Our starting design is a helical minibinder of 89 residues, and its target is a phage tail protein from Rhodobacterales.

Here is the target sequence: MQIAFQIRADGADITGRVNDRLLGLSVIDEAGAQADRAEITLDNRDMRLALPSGGAVLEIALGYRGALVALGRFVVDEVTGGIGPDTITLHAKAADMLGPIRARKTRAWTDQTLGQIARTIAGEHGLTAKVAASLASVAYPYLAQTAESDLNLLTRLARDLDAVAKPAGGALVVLPRDATESAGGTALPVTPIQRSEITSGRWKITGRGLYGKVTAQWGDRGAGAVQTVTEGDGTPVLALRHRHPTEEAARRAARAALTRNTRAAGQIDLTLGGFRGDLMAGAEIGIAGLLPELDGRWRLTRVTHRLGTTLATSLTAERGTPEMTETETTETGTTEPATTKTETAP

And here is the starting binder: GSELLDKIDSMIELLKIRYKSLKARAGESERIAREAEYVKEFIKALKKFRKRVEKGLKKGEDAREFYLLFMIVLRAYGLSNSQIRDALR

Backbone model:
């Protein structure tokens, strides 16, 4: 199969001009706080390359002749270079195609209601908030927003309340779900990876659960009180920090944490023999043909496509690890609130 | 289902907001003017796609196929894989 690429800069196809100078091209897709990014390294031995202005928009596609995959639009935010050998490297981040409301950020919300959160977010984005009265008073003593856009946050909170959050007509709208509508959520397909596609890799499995019992808290809107649910019957106890809007949500979270705690935790890093433009960080892959302990589902945390003398995709994926830092506090099922307040603006 | 149409409509709404902002600033640079036009064409494509989805769903066609086509449209208009995943959550 014949390797191919296309690069447009500010709408102009520059592939032919780049091809004779291309030393390397990478596109990185991550599930964490960083935006997707791209790097292009060019030979500048004759010092004839014009430096791009800041803000140039690159459109990048990689793959094979007749089967290019568009990987996105990226805005150049840094230009670096080498001397001896003379090179230029363009560093670019994924363009903000849908506006800041869809840009990932990390912050915490303390002692806020859903109505207050929605109004704050709406105001930050030039919208008004329209939250149903039945939902507006739902309280969040502590709510983490971690590598999550404001719209994704509101969608998650709404889904937990059997509601819908969306922009409409200049407003951020949060309304109870119509009883005749299907419940939301699109599961991305699990992408298969066979042993034969893997050139090399490394893996780590940590097979032991740390806790015998998990507790979670929920805010009883009707009673105006915090309640606790418990899953498991052993020691030590893990108290989840996140408060949930309902008993069912809290129990689901505690059950999931206990289940994840008892599975083998792991990390796997793979280099594939070719390009897999369909891989998405945050989605799941299904590995087959390795060891029984490694086969099955893994969640991608990072996907890197590299074009140099060859074109190949590498990935990092994980399994089964709760992202909790809590220490056990009591054996009685009483949970002291974790009150670390963080005011973070992305 | 109607969830897919809601996702398409939400995206069109966000793009209209972005278009207005870019249009108001288009005189500042050729790049901003070009971006405004790009967003305008993206909105047109999404509106056309929405009509096809609505018609197909009324005929009982599988919503999963329209999700796959939606991803193709989003890639064609410059969303990265991460952005597509976030938009579909």
């Amino acid at each position: 199969m014949q390797i191919a690429f296309q690069i447009r800069a500010d709408g102009a196809d520059i592939t032919g001009r780049v091809n004779d100078r291309l030393l390397g091209l990478s596109v990185i897709d991550e599930a964490g706080a960083q935006a997707d990014r791209a790097e292009i390294t060019l030979d500048n031995r004759d010092m004839r390359l014009a430096l791009p202005s800041g803000g140039a928009v690159l459109e990048i596609a990689l793959g094979y002749r007749g089967a290019l995959v568009a990987l996105g639009r990226f805005v150049v935010d840094e230009v670096t270079g080498g001397i001896g050998p003379d090179t230029i490297t363009l560093h670019a981040k994924a363009a903000d195609m849908l506006g800041p409301i869809r840009a990932r950020k990390t912050r915490a919300w303390t002692d806020q209601t859903l109505g207050q959160i929605a109004r704050t977010i709406a105001g930050e984005h030039g919208l008004t908030a329209k939250v149903a009265a039945s939902l507006a008073s739902v309280a969040y003593p502590y709510l983490a927003q971690t590598a999550e856009s404001d719209l994704n946050l509101l969608t998650r909170l709404a889904r937990d309340l059997d509601a819908v959050a969306k922009p409409a007509g200049g407003a951020l709208v949060v309304l109870p779900r119509d009883a005749t509508e299907s419940a939301g959520g699109t599961a991305l397909p699990v992408t298969p990876i066979q042993r034969s596609e893997i050139t090399s890799g490394r893996w780590k499995i940590t097979g032991r659960g740390l806790y015998g019992k998990v507790t979670a808290q929920w805010g009883d809107r009707g009673a105006g009180a915090v309640q606790t649910v418990t899953e498991g019957d052993g020691t030590p106890v893990l108290a989840l920090r996140h408060r949930h809007p309902t008993e069912e949500a809290a129990r689901r979270a505690a059950r999931a944490a206990l289940t994840r705690n008892t599975r083998a935790a792991g990390q796997i890093d793979l280099t594939l023999g070719g390009f897999r433009g369909d891989l998405m960080a945050g989605a799941e892959i299904g590995i087959a043909g390795l060891l029984p302990e490694l086969d099955g589902r893994w969640r991608l945390t990072r996907v890197t496509h590299r074009l140099g003398t060859t074109l190949a995709t590498s990935l990092t994926a994980e399994r089964g690890t709760p992202e909790m830092t809590e220490t056990e506090t009591t054996e009685t099922g009483t949970t002291e609130p974790a009150t670390t307040k963080t005011e973070t603006a992305p | 289902g109607s969830e897919l149409l809601d996702k398409i409509d939400s995206m069109i709404e966000l793009l209209k907001i972005r278009y207005k902002s870019l249009k108001a600033r288009a005189g500042e640079s050729e790049r901003i003017a070009r971006e405004a036009e790009y967003v305008k064409e993206f909105i047109k494509a999404l509106k056309k796609f929405r009509k096809r989805v609505e018609k197909g769903l009324k005929k009982g066609e599988d919503a999963r196929e329209f999700y796959l086509l939606f991803m193709i449209v989003l890639r064609a208009y410059g969303l990265s894989n991460s952005q597509i995943r976030d938009a579909l959550r």

Every structure we discuss is modeled, and every verdict on binding is a prediction from that model, not a measurement.

The binder's first helix lies across the target's Leu98, Ile101 and Pro167. Its second helix forms salt bridges with the target's Asp10 and Arg73, and its third touches Thr186 and Met280. A loop then passes the target's Met97 and Asp36 and leads into the fourth helix, which meets the target's Leu188, Met280 and Arg104. We compare each mutant with the best design so far, the incumbent.

We begin in the fourth helix with Asp86Leu, whose predicted affinity, set against the starting design, comes out behind. The aspartate forms a salt bridge with the target's Arg104, while its backbone hydrogen-bonds to Arg102 and Asn152. Leucine gives these up to rest against the target's Lys166, apparently a poor exchange in such positively charged surroundings.

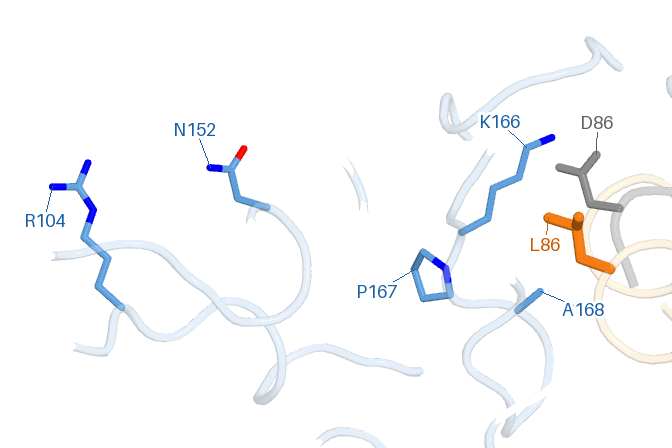
Asp86Leu, with the old side chain in gray, the new one in orange, and target residues including Arg104, Asn152 and Lys166 in blue. Here and below, any dashes link polar atoms that lie close in one sampled model; the text follows the consensus of the predictions, so the two can differ.

In the Ser82His mutant, the binder's modeled hold on the target is weaker. This fourth-helix serine only grazes the target. Histidine leans on the target's Arg104 and makes a backbone hydrogen bond to Asp36, while the binder's neighboring Asn81 rearranges its bonds. Contacts are mostly gained, so they do not readily explain the loss.

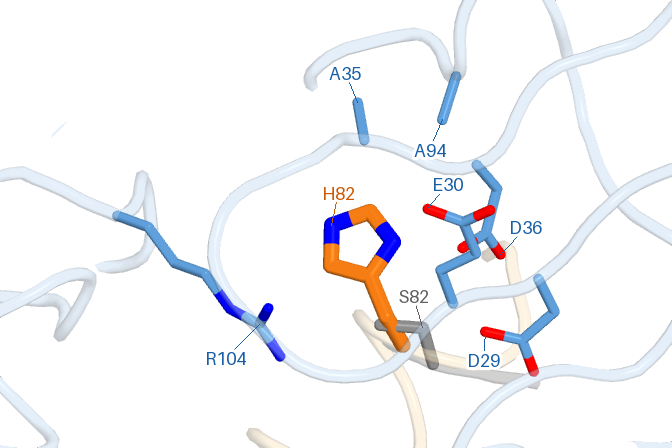
Ser82His among the target's Asp29, Glu30, Asp36 and Arg104.

As a result of Tyr38Arg, in the second helix, predicted affinity is gained. Tyrosine lies against the target's Arg73 and Met97. Arginine leaves Met97, stays against Arg73 despite their like charges, and reaches the target's Glu59 in a salt bridge. Further bridges appear from the binder's Glu3 and Arg18 to the target's Arg159 and Asp96, respectively. The added charge pairing plausibly outweighs the repulsion, and this mutant becomes the incumbent.

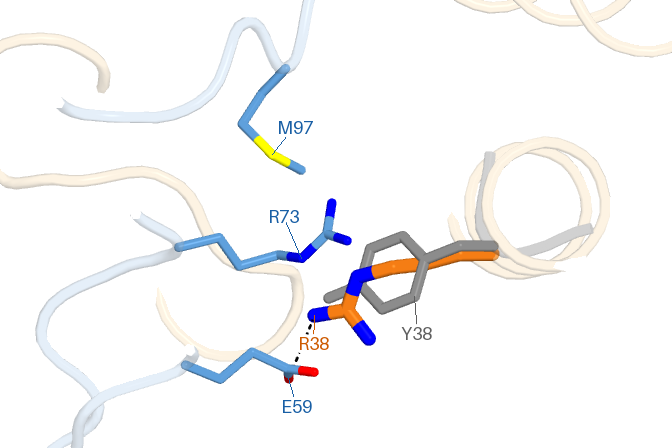
Tyr38Arg beside the target's Glu59, Arg73 and Met97.

In simulations of the complex, the Leu79Tyr mutant is predicted to bind less favorably than the incumbent. Either side chain at this loop position touches the target's Met97, so the larger ring finds no new partner. The cost may lie elsewhere, as the binder's Glu3 loses its bridge to the target's Arg159.

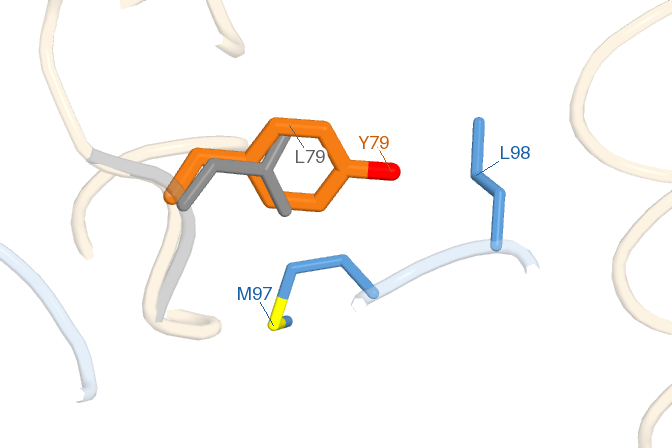
Leu79Tyr with the target's Met97 and Leu98.

The computed affinity of Leu14Tyr, set against the incumbent, comes out far behind. From the first helix, both residues contact the target's Ile101 and Pro167, but the binder's Glu3 and Glu13 lose contacts in the mutant. Perhaps the bulkier, hydroxyl-bearing ring fits this nonpolar patch poorly and nudges the helix.

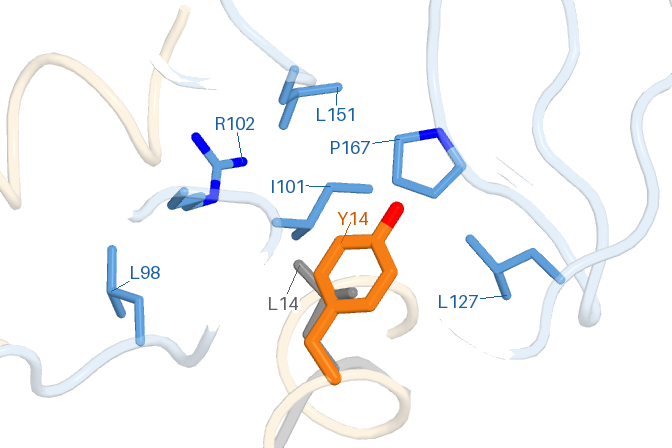
Leu14Tyr amid the target's Leu98, Ile101, Leu151 and Pro167.

With Glu35Ser, in the second helix, the binder's hold is predicted to be weaker. Glutamate pairs with the target's Arg73, whereas serine, short and neutral, hardly reaches it. The missing salt bridge is the likely cost.

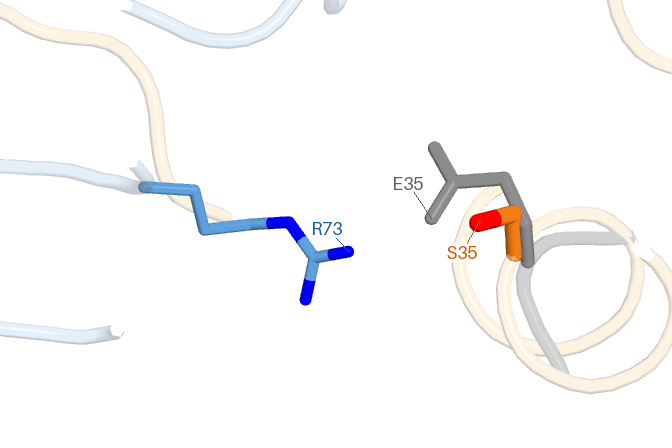
Glu35Ser next to the target's Arg73.

Back in the first helix, Arg18Asn brings a loss of predicted affinity. Arginine lies against the target's Asp96 and Leu98, engaging Asp96 through both a salt bridge and a hydrogen bond to its backbone. Asparagine bonds to the backbone of the target's Met97 instead, and seems to lack the reach and charge to do arginine's job.

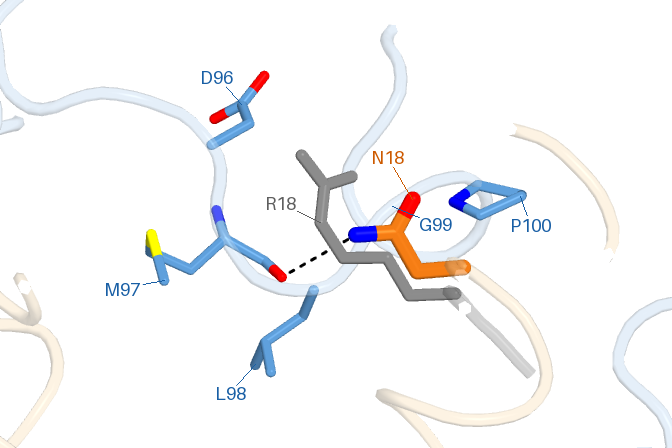
Arg18Asn along the target's Asp96, Met97 and Leu98.

At the same position, the Arg18Met mutant is modeled as binding far less favorably than the incumbent. Methionine settles against the target's Met97, and the links to Asp96 disappear. It is long and flexible like arginine, which suggests that length is little use here without the charged, hydrogen-bonding tip.

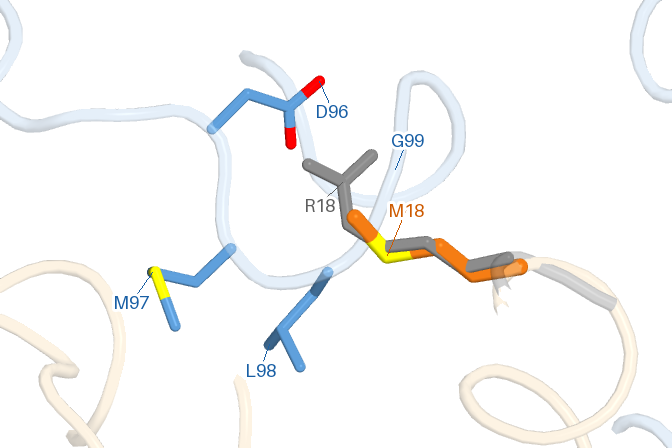
Arg18Met near the target's Asp96, Met97 and Leu98.

For the loop mutation Ser80Asn, predicted affinity falls behind the incumbent's. Serine hydrogen-bonds to the target's Asp36; asparagine still touches that residue but no longer makes the bond. Both are polar, so what probably matters is where the small hydroxyl sits.

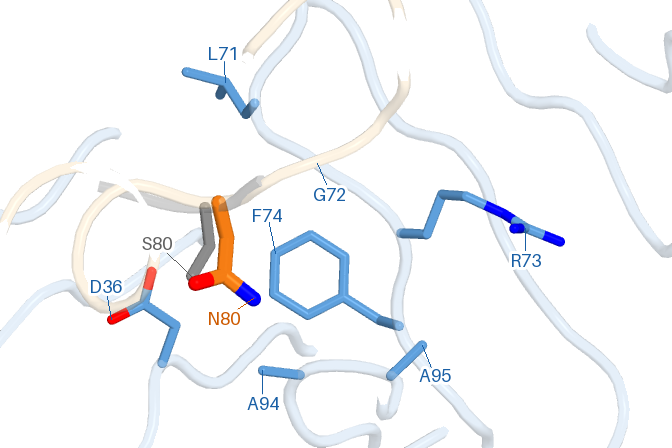
Ser80Asn with the target's Asp36, Arg73 and Ala94.

In the Glu35Ala mutant, the computed hold on the target is weaker. The salt bridge to the target's Arg73 goes, and alanine finds no lasting contact. Because alanine is comfortable in helices, this points to the lost charge pair as the problem it shares with serine.

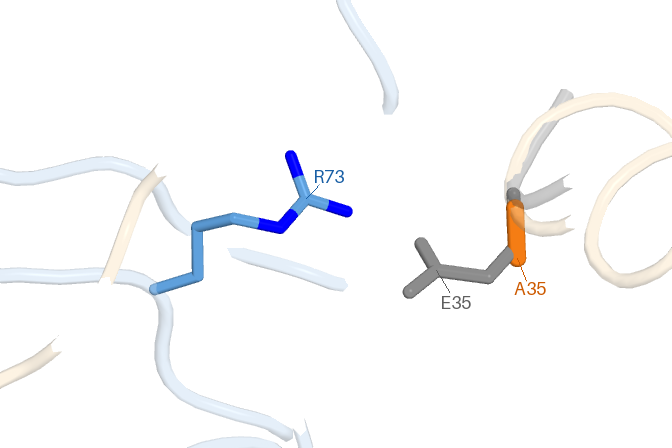
Glu35Ala and the target's Arg73.

As a result of Arg85Trp, in the fourth helix, the binder gains predicted affinity. In the incumbent, arginine rests only on the target's Gly282. Tryptophan keeps that contact and spreads over the target's Leu188, Met280 and Ala283, while the binder's Tyr67 also comes against Leu188. A broad aromatic ring probably covers this nonpolar patch better than a charged chain can. The new incumbent carries both Tyr38Arg and Arg85Trp.

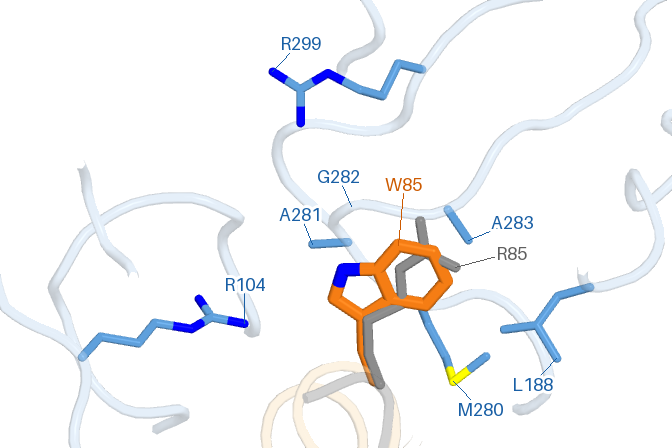
Arg85Trp with the target's Leu188, Met280, Gly282 and Ala283.

In the simulated complex, Ser10Glu is predicted to bind less favorably than this incumbent. The first-helix serine sits against the target's Pro167. Glutamate shifts to the target's Lys166 without forming a salt bridge, and the binder's Asp6 loses its own bridge to that lysine. The extra acid may simply disrupt an existing pair.

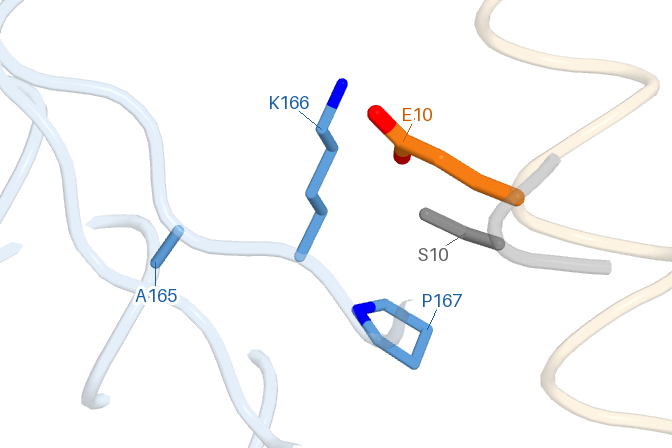
Ser10Glu beside the target's Ala165, Lys166 and Pro167.

Set against the incumbent, the expected affinity of Gln83Leu comes out far behind. This fourth-helix glutamine hydrogen-bonds to the backbone of the target's Ala95 and touches Met97. Leucine meets the target's Leu98 and Arg102 instead, and the binder's Glu3 and Asp6 lose their salt bridges. New nonpolar contacts apparently cannot replace those polar links.

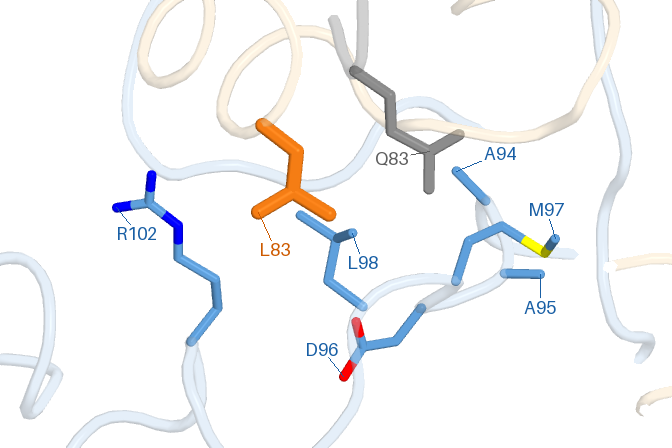
Gln83Leu among the target's Ala95, Met97, Leu98 and Arg102.

In the Asp86Ser mutant, the binder's predicted hold is much weaker. Serine preserves the backbone bonds to the target's Arg102 and Asn152, and even adds a hydrogen bond to Asn152. What it lacks, as leucine does, is the salt bridge to the target's Arg104, so the negative charge looks important here.

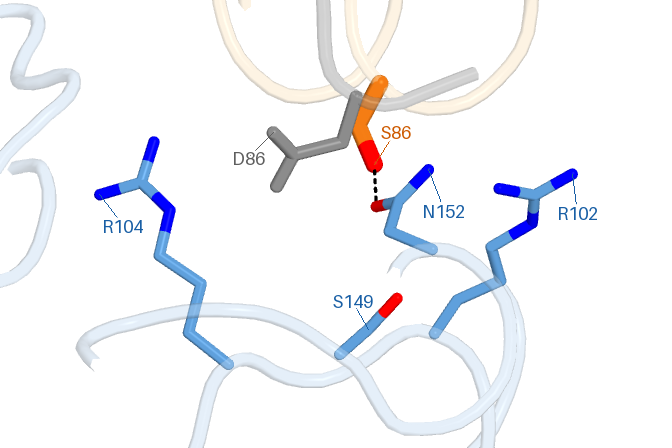
Asp86Ser with the target's Arg102, Arg104 and Asn152.

With Arg18His, a great deal of computed affinity is lost. Histidine lies against the target's Leu98 but drops arginine's hydrogen bond to the Asp96 backbone, and the salt bridges from the binder's Glu3 and Asp6 vanish. Every replacement tried here loses the target's Asp96, suggesting that this link helps seat the first helix.

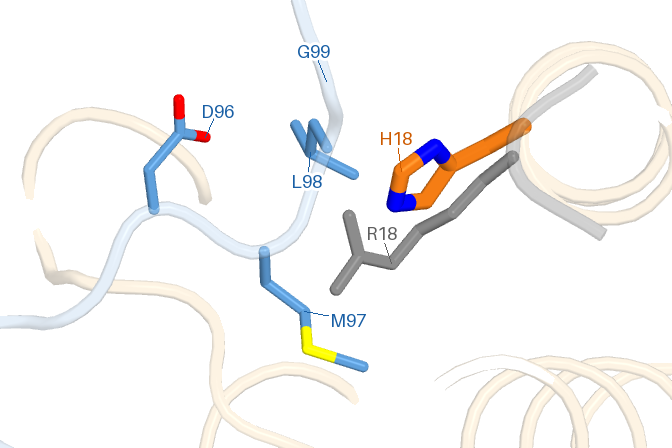
Arg18His alongside the target's Asp96, Met97 and Leu98.

From the simulations, the third-helix mutant Arg75Glu is expected to bind far less favorably than the incumbent. Arginine rests on the target's Val69, but with glutamate the binder cannot be placed reliably, so we have no new contacts to read. Repulsion from the target's nearby Asp278 is possible, though only a guess.

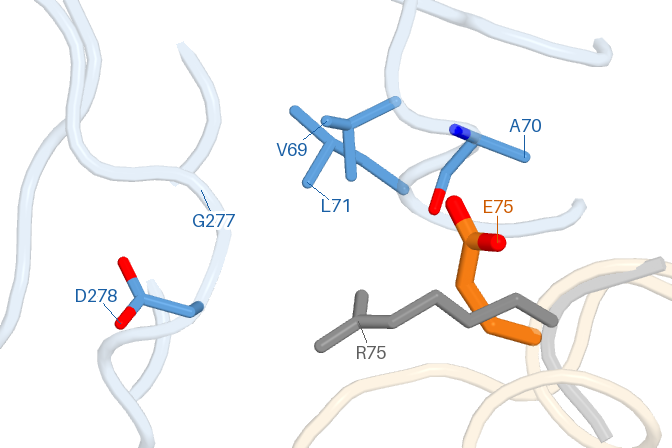
Arg75Glu laid onto the incumbent's pose, with the target's Val69, Leu71 and Asp278.

The predicted affinity of Glu35Trp trails the incumbent's by a wide margin. The salt bridge to the target's Arg73 is gone, and the binder adopts a different pose, with tryptophan against the target's Ala67 and Val69. Since the binder as a whole moves, we cannot separate the effect of lost charge from that of added bulk.

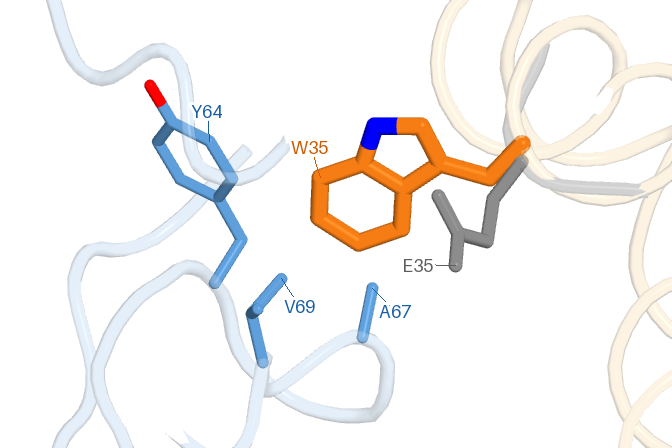
Glu35Trp, with the old binder laid onto the new pose, near the target's Tyr64, Ala67 and Val69.

The best design overall therefore carries Tyr38Arg and Arg85Trp. It is predicted to bind far better than the starting design, and its interface is modeled with confidence.

Here is its sequence: GSELLDKIDSMIELLKIRYKSLKARAGESERIAREAERVKEFIKALKKFRKRVEKGLKKGEDAREFYLLFMIVLRAYGLSNSQIWDALR

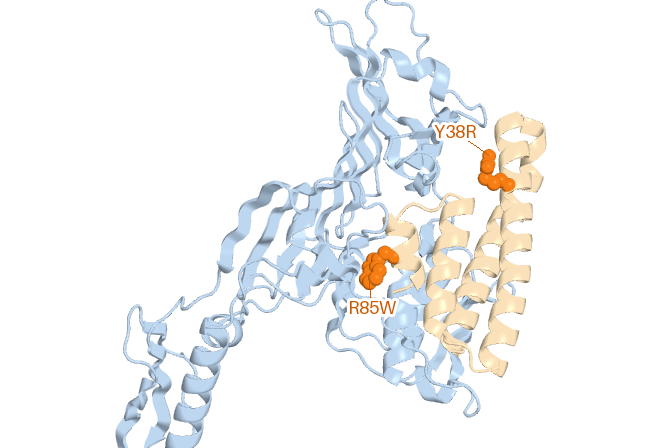
The whole final complex, with the target in pale blue, the binder in pale orange, and the Tyr38Arg and Arg85Trp side chains as orange spheres.

So what does this target want from a binder? The predictions favor a large aromatic residue at binder position 85, covering the target's Leu188 and Met280. They prefer leucine to tyrosine at position 14, against the target's Ile101 and Pro167, and at 79, against Met97. They also favor arginine at 38, although its bridge to the target's Glu59 does not persist in the final model, so the reason is less certain.

Around these, the models favor closely matched polar partners: the binder's Arg18 for the backbone of the target's Asp96, and likewise Glu35 for Arg73, Ser80 for Asp36, Gln83 for the Ala95 backbone, and Asp86 for Arg104. They argue against enlarging the binder's Ser10 to glutamate or Ser82 to histidine, against reversing the charge of its Arg75, and against trading a well-placed hydrogen bond or salt bridge for nonpolar bulk.